The target is an HPt domain-containing protein from Rhodospirillales.

Target sequence: MAFEEYKAEISLLLSQISGDPGNAHEIQMRLHTLFGTMRAEGLPIPEDLKKLEADLENSFGPTASKP

Starting nanobody (VHH) binder, numbered sequentially along the chain: QVQLVESGGGLVQPGGSLRLSCVASGFSPSDNGIYFMGWFRQAPGKEREGLSRILNFDDGATSYSDSVKGRFTISRDNAKNTVYLQMNSLKPEDTAVYYCARARPARGLLGRWDYWGQGTQVTVSS

The two are predicted to dock like this:
Amino acid sequence: MAFEEYKAEISLLLSQISGDPGNAHEIQMRLHTLFGTMRAEGLPIPEDLKKLEADLENSFGPTASKP
Amino acid sequence: QVQLVESGGGLVQPGGSLRLSCVASGFSPSDNGIYFMGWFRQAPGKEREGLSRILNFDDGATSYSDSVKGRFTISRDNAKNTVYLQMNSLKPEDTAVYYCARARPARGLLGRWDYWGQGTQVTVSS
Repeated sequence: MAFEEYKAEISLLLSQISGDPGNAHEIQMRLHTLFGTMRAEGLPIPEDLKKLEADLENSFGPTASKP
Repeated sequence: QVQLVESGGGLVQPGGSLRLSCVASGFSPSDNGIYFMGWFRQAPGKEREGLSRILNFDDGATSYSDSVKGRFTISRDNAKNTVYLQMNSLKPEDTAVYYCARARPARGLLGRWDYWGQGTQVTVSS
């Protein structure tokens, strides 16, 4: 999958916010999987996407406290 | 210090158009990642209503509330650190104070907003 297709998928997932906390968590999980797939394909991850990943992990990741 | 400043409000007749601007300043280079910008409004005695959102990433994915879809258009100009709301086919019901807001991605996914402007008044009246 080309890097531009990954960017399009990330944009699509982030645009699908409904305000429902369950939906937000599902979107975060799908983004987490997408980042893992990018790494498995050896794609370099730009700094803005690394910051996005960190923001999501700190808020929704396994080590995050549930608000 | 971080600021969002709205402008472009005013008095307009029903059926008319206005373009609001939201200029951002004071954000650090480390804040230049991916984020949401949004437009809200609040009429007297009513709860604040979310109108539109734009993602500052890639081609700038947008979303709109049903109350403004087809009439309002959100856009951005990153060179000017500015987000716009083009409002067409205005109705008296659109009379409100309009606010812009900014959220980091995890906050925006929960419908929460970190920074708010002071607002600009829009009045639609004959």

All structures and binding effects described here were predicted by computation, not measured.

## Step 1: Ala106 to Ser

Ala106, in the binder's CDR3 loop, lay against the target's Asp55 and hydrogen-bonded to it through the backbone. Swapping it for serine was predicted to be harmless but no real gain, so the starting design remained the parent. Ser106 kept both contacts and added hydrogen bonds to the target's Asp55 and Ser59. These may only have repaid the cost of taking the polar groups out of water.

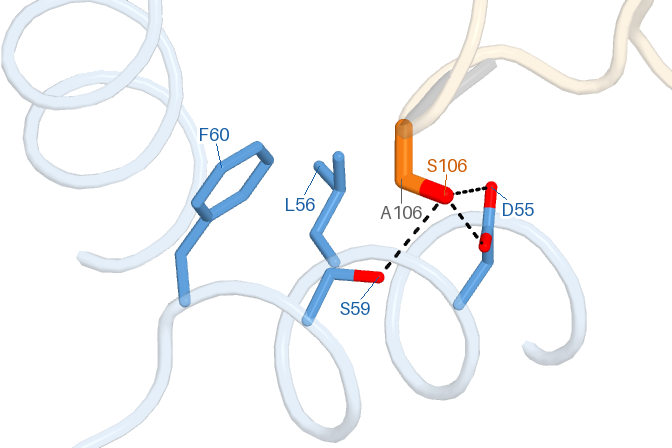
Ala106 to Ser, with the old side chain in gray, the new one in orange, and target residues Asp55, Leu56, Ser59 and Phe60 in blue. Each close-up shows one of several predicted models, with close polar atoms joined by dashes; the description keeps to bonds found in a majority of the models.

## Step 2: Swaps in all three loops

Ala106 to Ser returned alongside Gly33 to Tyr in CDR1, Asp58 to Glu in CDR2 and Gly108 to Lys in CDR3. Gly33 had only grazed the target's Asp48, and Gly108 its Ile17, while Asp58 rested on the target's Lys7 near the like-charged Glu4.

The combination was predicted to be helpful and became the parent. Tyr33 lay across the target's Glu47, Asp48 and Lys51, and the longer Glu58 reached its Ser11 and formed a salt bridge with Lys7. Ser106 bonded as before, and Lys108 made little contact. The tyrosine's broad ring and the glutamate's reach were plausible contributors, though neither was isolated.

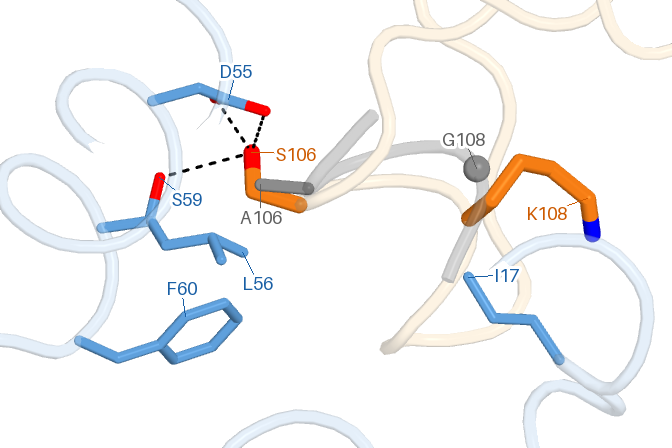
Ala106 to Ser and Gly108 to Lys, with target residues Ile17, Asp55 and Ser59.

## Step 3: Gly111 to Lys

Lysine replaced Gly111, a CDR3 residue that just brushed the target's Gly19. The swap was predicted to be very harmful and was dropped. Lys111 met the target's Pro21, but the binder shifted and its Ser106 lost hold of the target's Asp55. The loop may have needed glycine's small size or backbone freedom here.

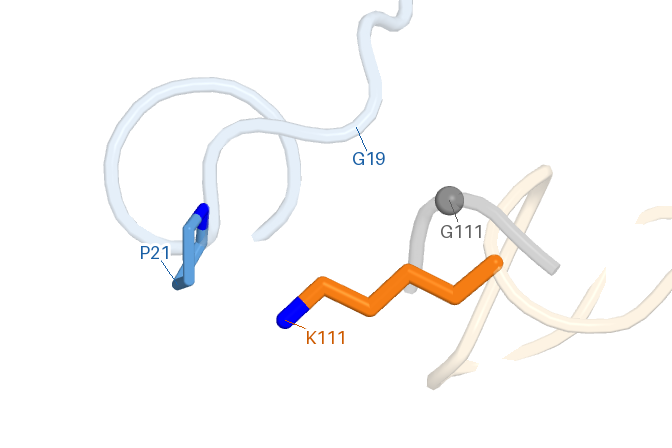
Gly111 to Lys, beside target residues Gly19 and Pro21.

## Step 4: Positions 33, 106, 109 and 111

This step combined Tyr33 to Phe, Ser106 to Thr, Leu109 to Val and Gly111 to Tyr. In the parent, CDR3's Leu109 nestled among the target's Ile17, Ala24, Ile27 and Phe60. Tyr33 covered the patch around target Asp48, Ser106 bonded to target Asp55 and Ser59, and Gly111 skimmed target Gly19.

Predicted to be severely harmful, the set was discarded. Phe33 kept the tyrosine's contacts, but the binder moved: Tyr111 settled on the target's Ile17 and Ser18, while Thr106 and Val109 made only glancing contact. The trouble therefore probably lay in CDR3.

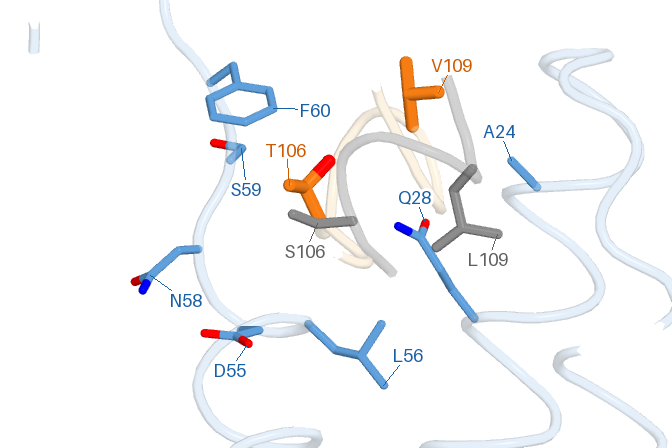
Leu109 to Val and Ser106 to Thr, with target residues Ala24, Gln28, Asp55 and Leu56.

## Step 5: Positions 53, 58, 106 and 108

The swaps were Arg53 to Leu, Glu58 to Lys, Ser106 to Arg and Lys108 to Leu. Arg53, in CDR2, had hydrogen-bonded to the target backbone at Ser15 and Ile17. Glu58 had paired with target Lys7 and Ser106 with target Asp55 and Ser59, while Lys108 hovered by target Ile17 and Gly19.

Together they were predicted to be very harmful, and the parent stood. The variant could not be placed reliably on the target, so its contacts were unknown. Losing the arginine's hydrogen bonds and bringing a positive charge toward target Lys7 were both possible causes.

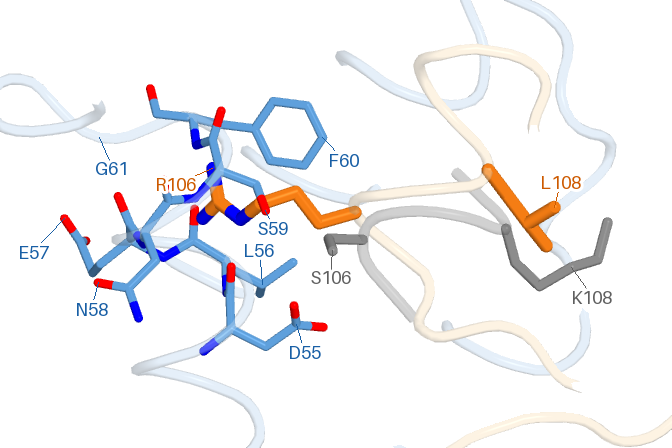
Ser106 to Arg and Lys108 to Leu, laid onto the parent's pose beside target residues Asp55 through Gly61.

## Step 6: Pro105 to Val

Pro105 in CDR3 sat against the target's Leu52. Valine in its place was predicted to be strongly harmful and was not kept. Val105 touched both Leu14 and Leu52 of the target, yet the binder's Phe36 left Leu14 and its Ser106 lost the backbone bond to target Asp55. Proline's ring restricts the backbone, and that restraint probably mattered more than extra hydrophobic contact.

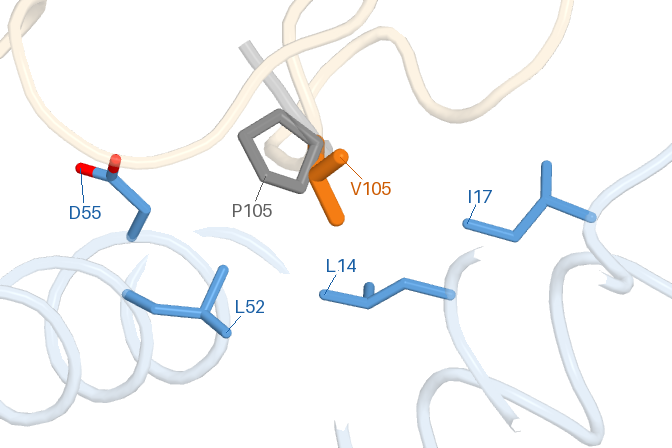
Pro105 to Val, among target residues Leu14, Ile17, Leu52 and Asp55.

## Step 7: Positions 105 and 108

Pro105 to Phe was paired with Lys108 to Leu, replacing one residue that leaned on the target's Leu52 and another that scarcely reached its Ile17 and Gly19. The pair was predicted to be very harmful, leaving the parent unchanged. Phe105 contacted the target's Leu14, Ile17, Ile27, Leu31, Leu52 and Leu56, and Leu108 rested on Ile17. These richer contacts did not explain the result, although loss of the proline's restraint might.

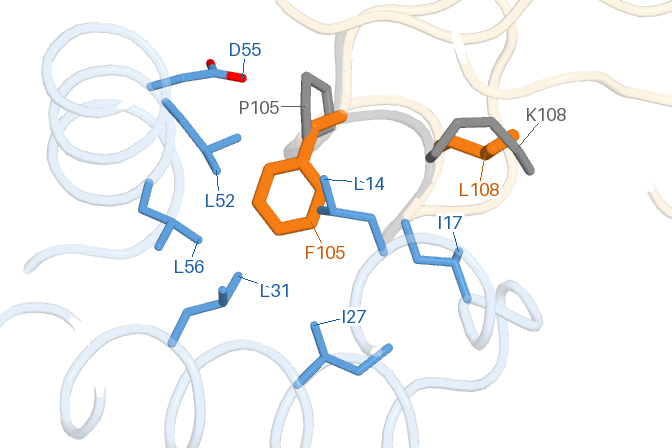
Pro105 to Phe and Lys108 to Leu, with target residues Leu14, Ile17, Ile27, Leu31, Leu52 and Leu56.

## Step 8: Positions 30 and 111

Ser30 to Arg came with Gly111 to Leu. Ser30, in CDR1, had lain against the target's Lys51, and Gly111 close to its Gly19. This variant was predicted to be highly harmful and was set aside. Arg30 hardly touched Lys51, Leu111 reached the target's Ile17, and the binder's Arg104 lost its salt bridge to target Asp55. Charge repulsion at position 30 or a disturbed CDR3 could have been responsible.

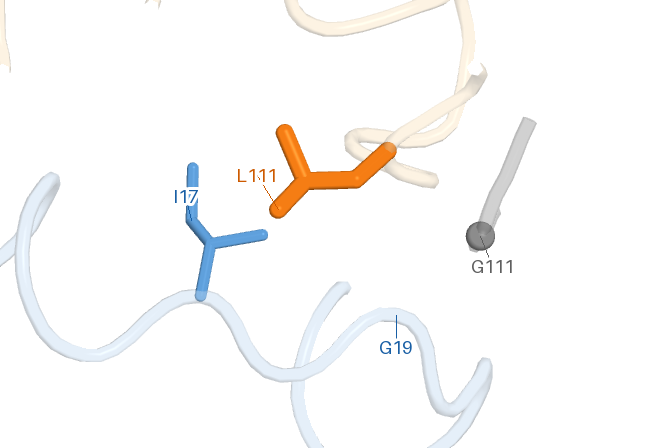
Gly111 to Leu, beside target residues Ile17 and Gly19.

## Step 9: Positions 106 and 112

Ser106 to Ala removed the hydroxyl that bonded to the target's Asp55 and Ser59, and Arg112 to Lys changed a CDR3 residue with no lasting target contact. The two swaps were predicted to be helpful, and both passed into the new parent. Ala106 lay against the target's Asp55 and Leu56, Lys112 still had no steady partner, and the binder's Arg104 lost its salt bridge to Asp55. The contacts did not clearly explain the gain, but suggested that these polar bonds were dispensable.

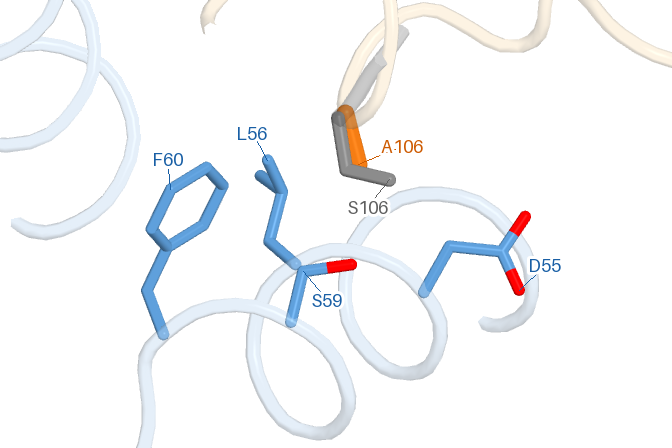
Ser106 to Ala, with target residues Asp55, Leu56, Ser59 and Phe60.

## Step 10: Positions 53 and 105

Arg53 to Asp was combined with Pro105 to Phe. The arginine had bonded to the target backbone at Ser15 and Ile17, and the proline now touched the target's Leu14 and Leu52. The predicted effect was very harmful, and neither swap was retained. Asp53 made no stable contact, while Phe105 added target Ile17 and the binder's Phe36 lost Leu14. A carboxylate cannot donate hydrogen bonds to backbone carbonyls, which may have compounded the loss of proline.

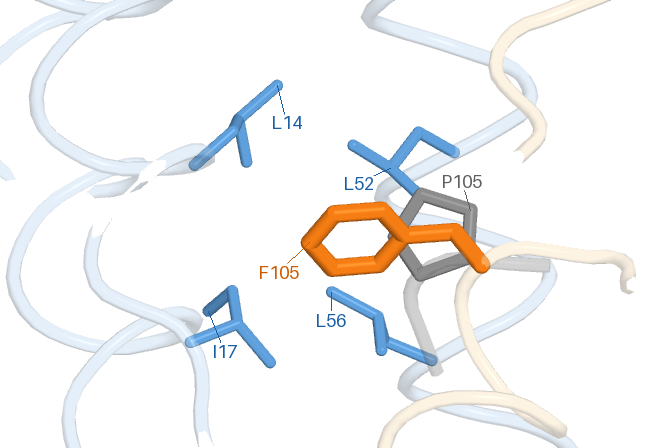
Pro105 to Phe, among target residues Leu14, Ile17, Leu52 and Leu56.

## Step 11: Positions 34 and 105

Ile34 to Met altered a CDR1 residue resting on the target's Asp48 and Leu52, and Pro105 to Ile altered the contact with its Leu14 and Leu52. The pair was predicted to be severely harmful and was dropped. Both new residues kept those partners, and Met34 added target Leu49, but the binder's Tyr33, Phe36 and Ala106 each lost a contact. Preserving hydrophobic character was apparently not enough to preserve the surrounding fit.

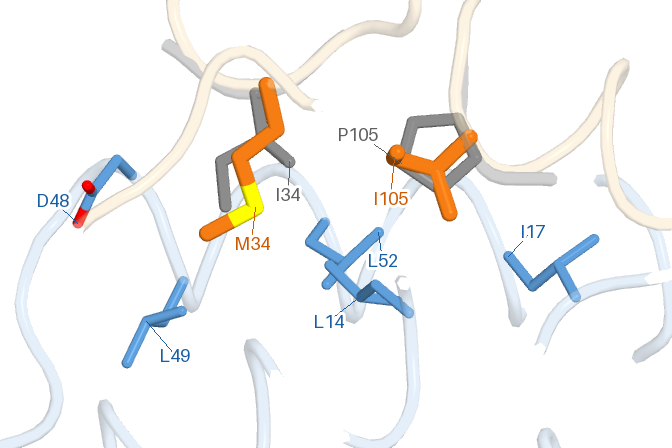
Ile34 to Met and Pro105 to Ile, with target residues Leu14, Asp48, Leu49 and Leu52.

## Step 12: Phe57 to His

Phe57 in CDR2 fitted against the target's Lys7, Ile10, Ser11 and Leu49. On its own, the swap to histidine was predicted to be very harmful, so phenylalanine stayed. His57 touched only the target's Ser11 and Leu14, and the binder's neighboring Glu58 no longer lay against Lys7. The smaller, more polar ring was probably a poor match for the greasy surface of Ile10 and Leu49.

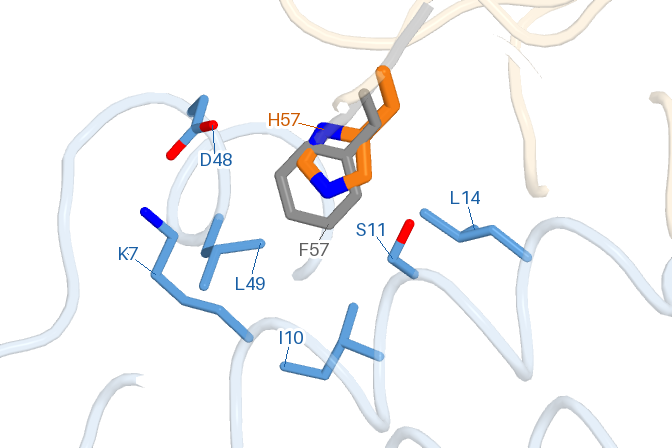
Phe57 to His, with target residues Lys7, Ile10, Ser11, Leu14 and Leu49.

## Step 13: Positions 104 and 109

Arg104 to Tyr and Leu109 to Val both fell in CDR3. Arg104 by now only grazed the target's Asp55, whereas Leu109 sat among its Ile17, Ala24, Ile27 and Phe60. Predicted to be highly harmful, the swaps were not carried forward. Neither new residue held a steady contact, and CDR1 loosened as well. The shorter valine may have anchored the loop less well, although the tyrosine could have shared the blame.

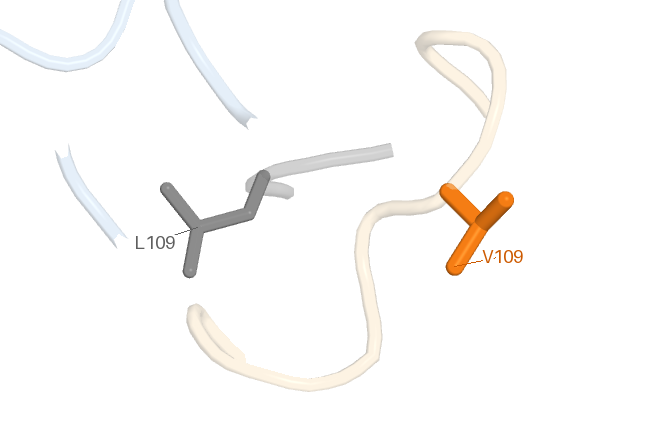
Leu109 to Val, with the parent laid onto the new pose and no target residue near enough to draw.

## Step 14: Glu58 to Gly

Glu58 touched the target's Ser11 and formed a salt bridge with its Lys7, despite lying near its Glu4. Removing the side chain was predicted to be harmful, and the parent was kept. Gly58 retained only a faint contact with Ser11. The glutamate's packing and charge pairing seem to have outweighed any repulsion from Glu4, and glycine may also have loosened the loop.

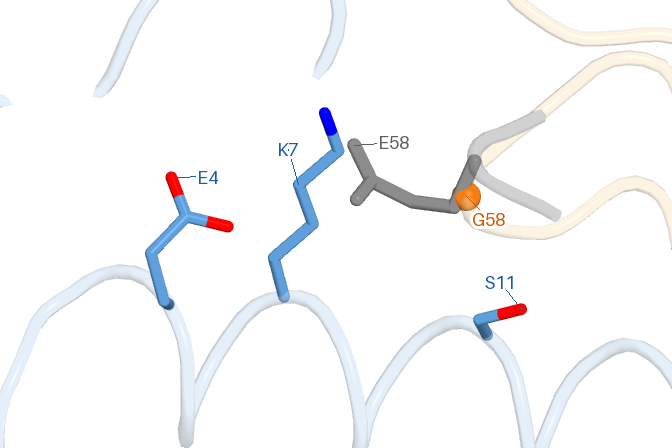
Glu58 to Gly, beside target residues Glu4, Lys7 and Ser11.

## Step 15: Pro105 to Val beside Ala106

Pro105 to Val was repeated in the current parent, where the proline touched the target's Leu14 and Leu52. It was predicted to be harmful and was not adopted. Val105 kept both partners and the binder's Arg104 regained its salt bridge to target Asp55, but its Ser30, Tyr33 and Ala106 lost contacts. This again suggested that proline helped position other residues.

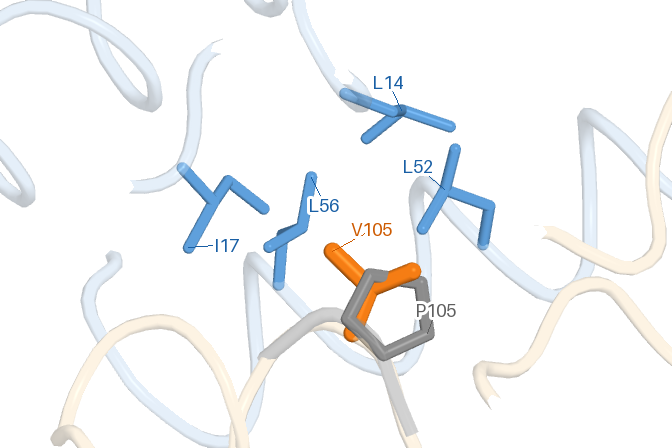
Pro105 to Val, among target residues Leu14, Ile17, Leu52 and Leu56.

## Step 16: Positions 53 and 109

Arg53 to Ser and Leu109 to Val shortened two side chains, the first bonded to the target backbone at Ser15 and Ile17, the second seated in the hydrophobic patch around target Ile27. The result was predicted to be very harmful, so the parent remained. Ser53 found no lasting partner. Val109 touched the target's Ile17, Ala24, Gln28 and Phe60 but missed Ile27. Insufficient reach at either position was a likely cause.

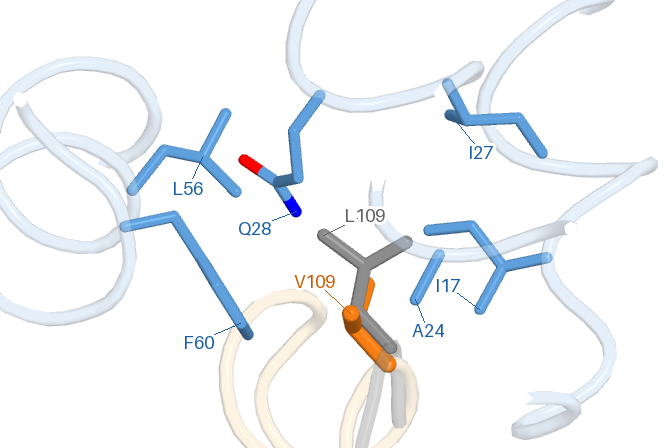
Leu109 to Val, with target residues Ile17, Ala24, Ile27, Gln28 and Phe60.

## Step 17: Positions 55, 57, 108 and 110

Leu55 to Val and Phe57 to Ser in CDR2 accompanied Lys108 to Thr and Leu110 to Tyr in CDR3. Leu55 had rested on target Leu14, Phe57 on the patch around target Ile10, and Leu110 on target Phe60, while Lys108 skimmed target Ile17 and Gly19.

The set was predicted to be strongly harmful and was discarded. No dependable model of the complex emerged. Given step 12, losing the phenylalanine ring was a reasonable suspect, but the effects could not be separated.

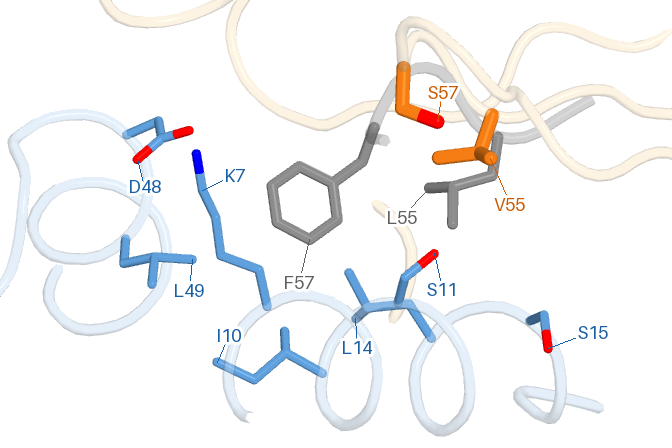
Phe57 to Ser and Leu55 to Val, laid onto the parent's pose with target residues Lys7, Ile10, Ser11, Leu14 and Leu49.

## Step 18: Lys108 to Met

Methionine replaced Lys108, which made only marginal contact with the target's Ile17 and Gly19. This swap was predicted to be helpful and was kept. Met108 settled against Ile17, and the binder's Leu55 and Phe57 gained contacts with target Ser11, although its Ile34 and Pro105 each lost one elsewhere. A flexible, uncharged side chain probably suited the hydrophobic isoleucine better than a charged one.

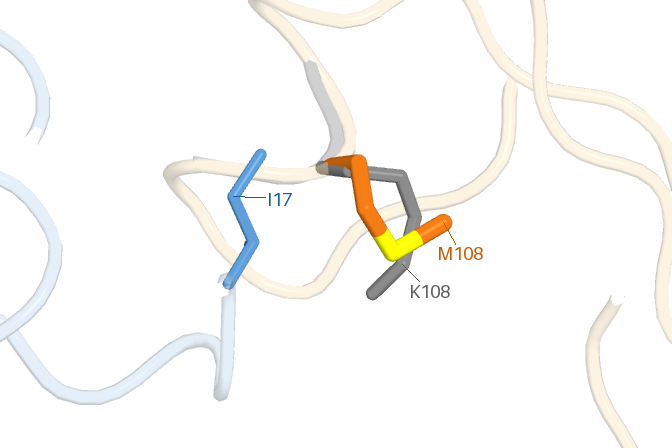
Lys108 to Met, beside target residue Ile17.

## What the predictions favor

The design from step 18 was the best overall and was predicted to be far better than the start. Its net changes were Gly33 to Tyr, Asp58 to Glu, Gly108 to Met and Arg112 to Lys.

Final sequence: QVQLVESGGGLVQPGGSLRLSCVASGFSPSDNYIYFMGWFRQAPGKEREGLSRILNFEDGATSYSDSVKGRFTISRDNAKNTVYLQMNSLKPEDTAVYYCARARPARMLLGKWDYWGQGTQVTVSS

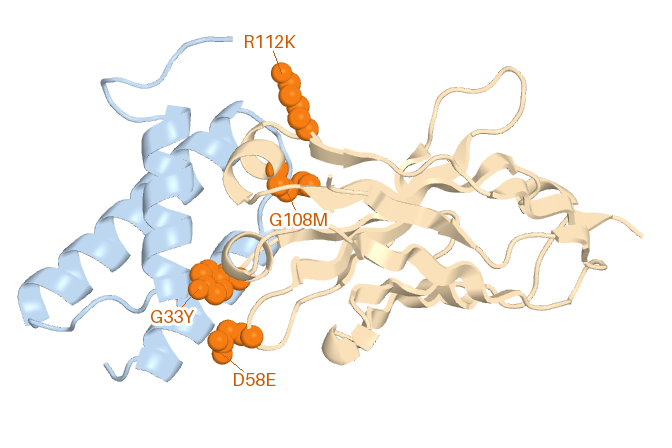
The final complex, with the target in pale blue, the binder in pale orange, and side chains that differ from the start as orange spheres.

The predictions favored a binder with a hydrophobic center. Phe57 lay on the target's Ile10 and Leu49, Phe36 and Leu55 on its Leu14, and Ile34 and Pro105 on its Leu52. Met108, Leu109 and Leu110 together covered the target patch formed by Ile17, Ile27 and Phe60. Single swaps supported a nonpolar aromatic ring at binder position 57, proline at 105, an uncharged side chain such as methionine at 108 and glycine at 111. The case for leucine at 109 rested on combined swaps.

Around that center, the favored design placed Arg53 against the target backbone at Ser15 and Ile17, Glu58 against target Lys7 and Ser11, and Tyr33 across target Glu47, Asp48 and Lys51, with the binder's Asp31 forming a salt bridge to that lysine.

The predictions argued against replacing the binder's Pro105, adding a side chain at 111, making 57 more polar or stripping 58 to glycine, and less directly against shortening 53 or 109. Extra hydrogen bonds to the target's Asp55 and Ser59 brought no predicted benefit, and a small alanine sufficed at binder position 106.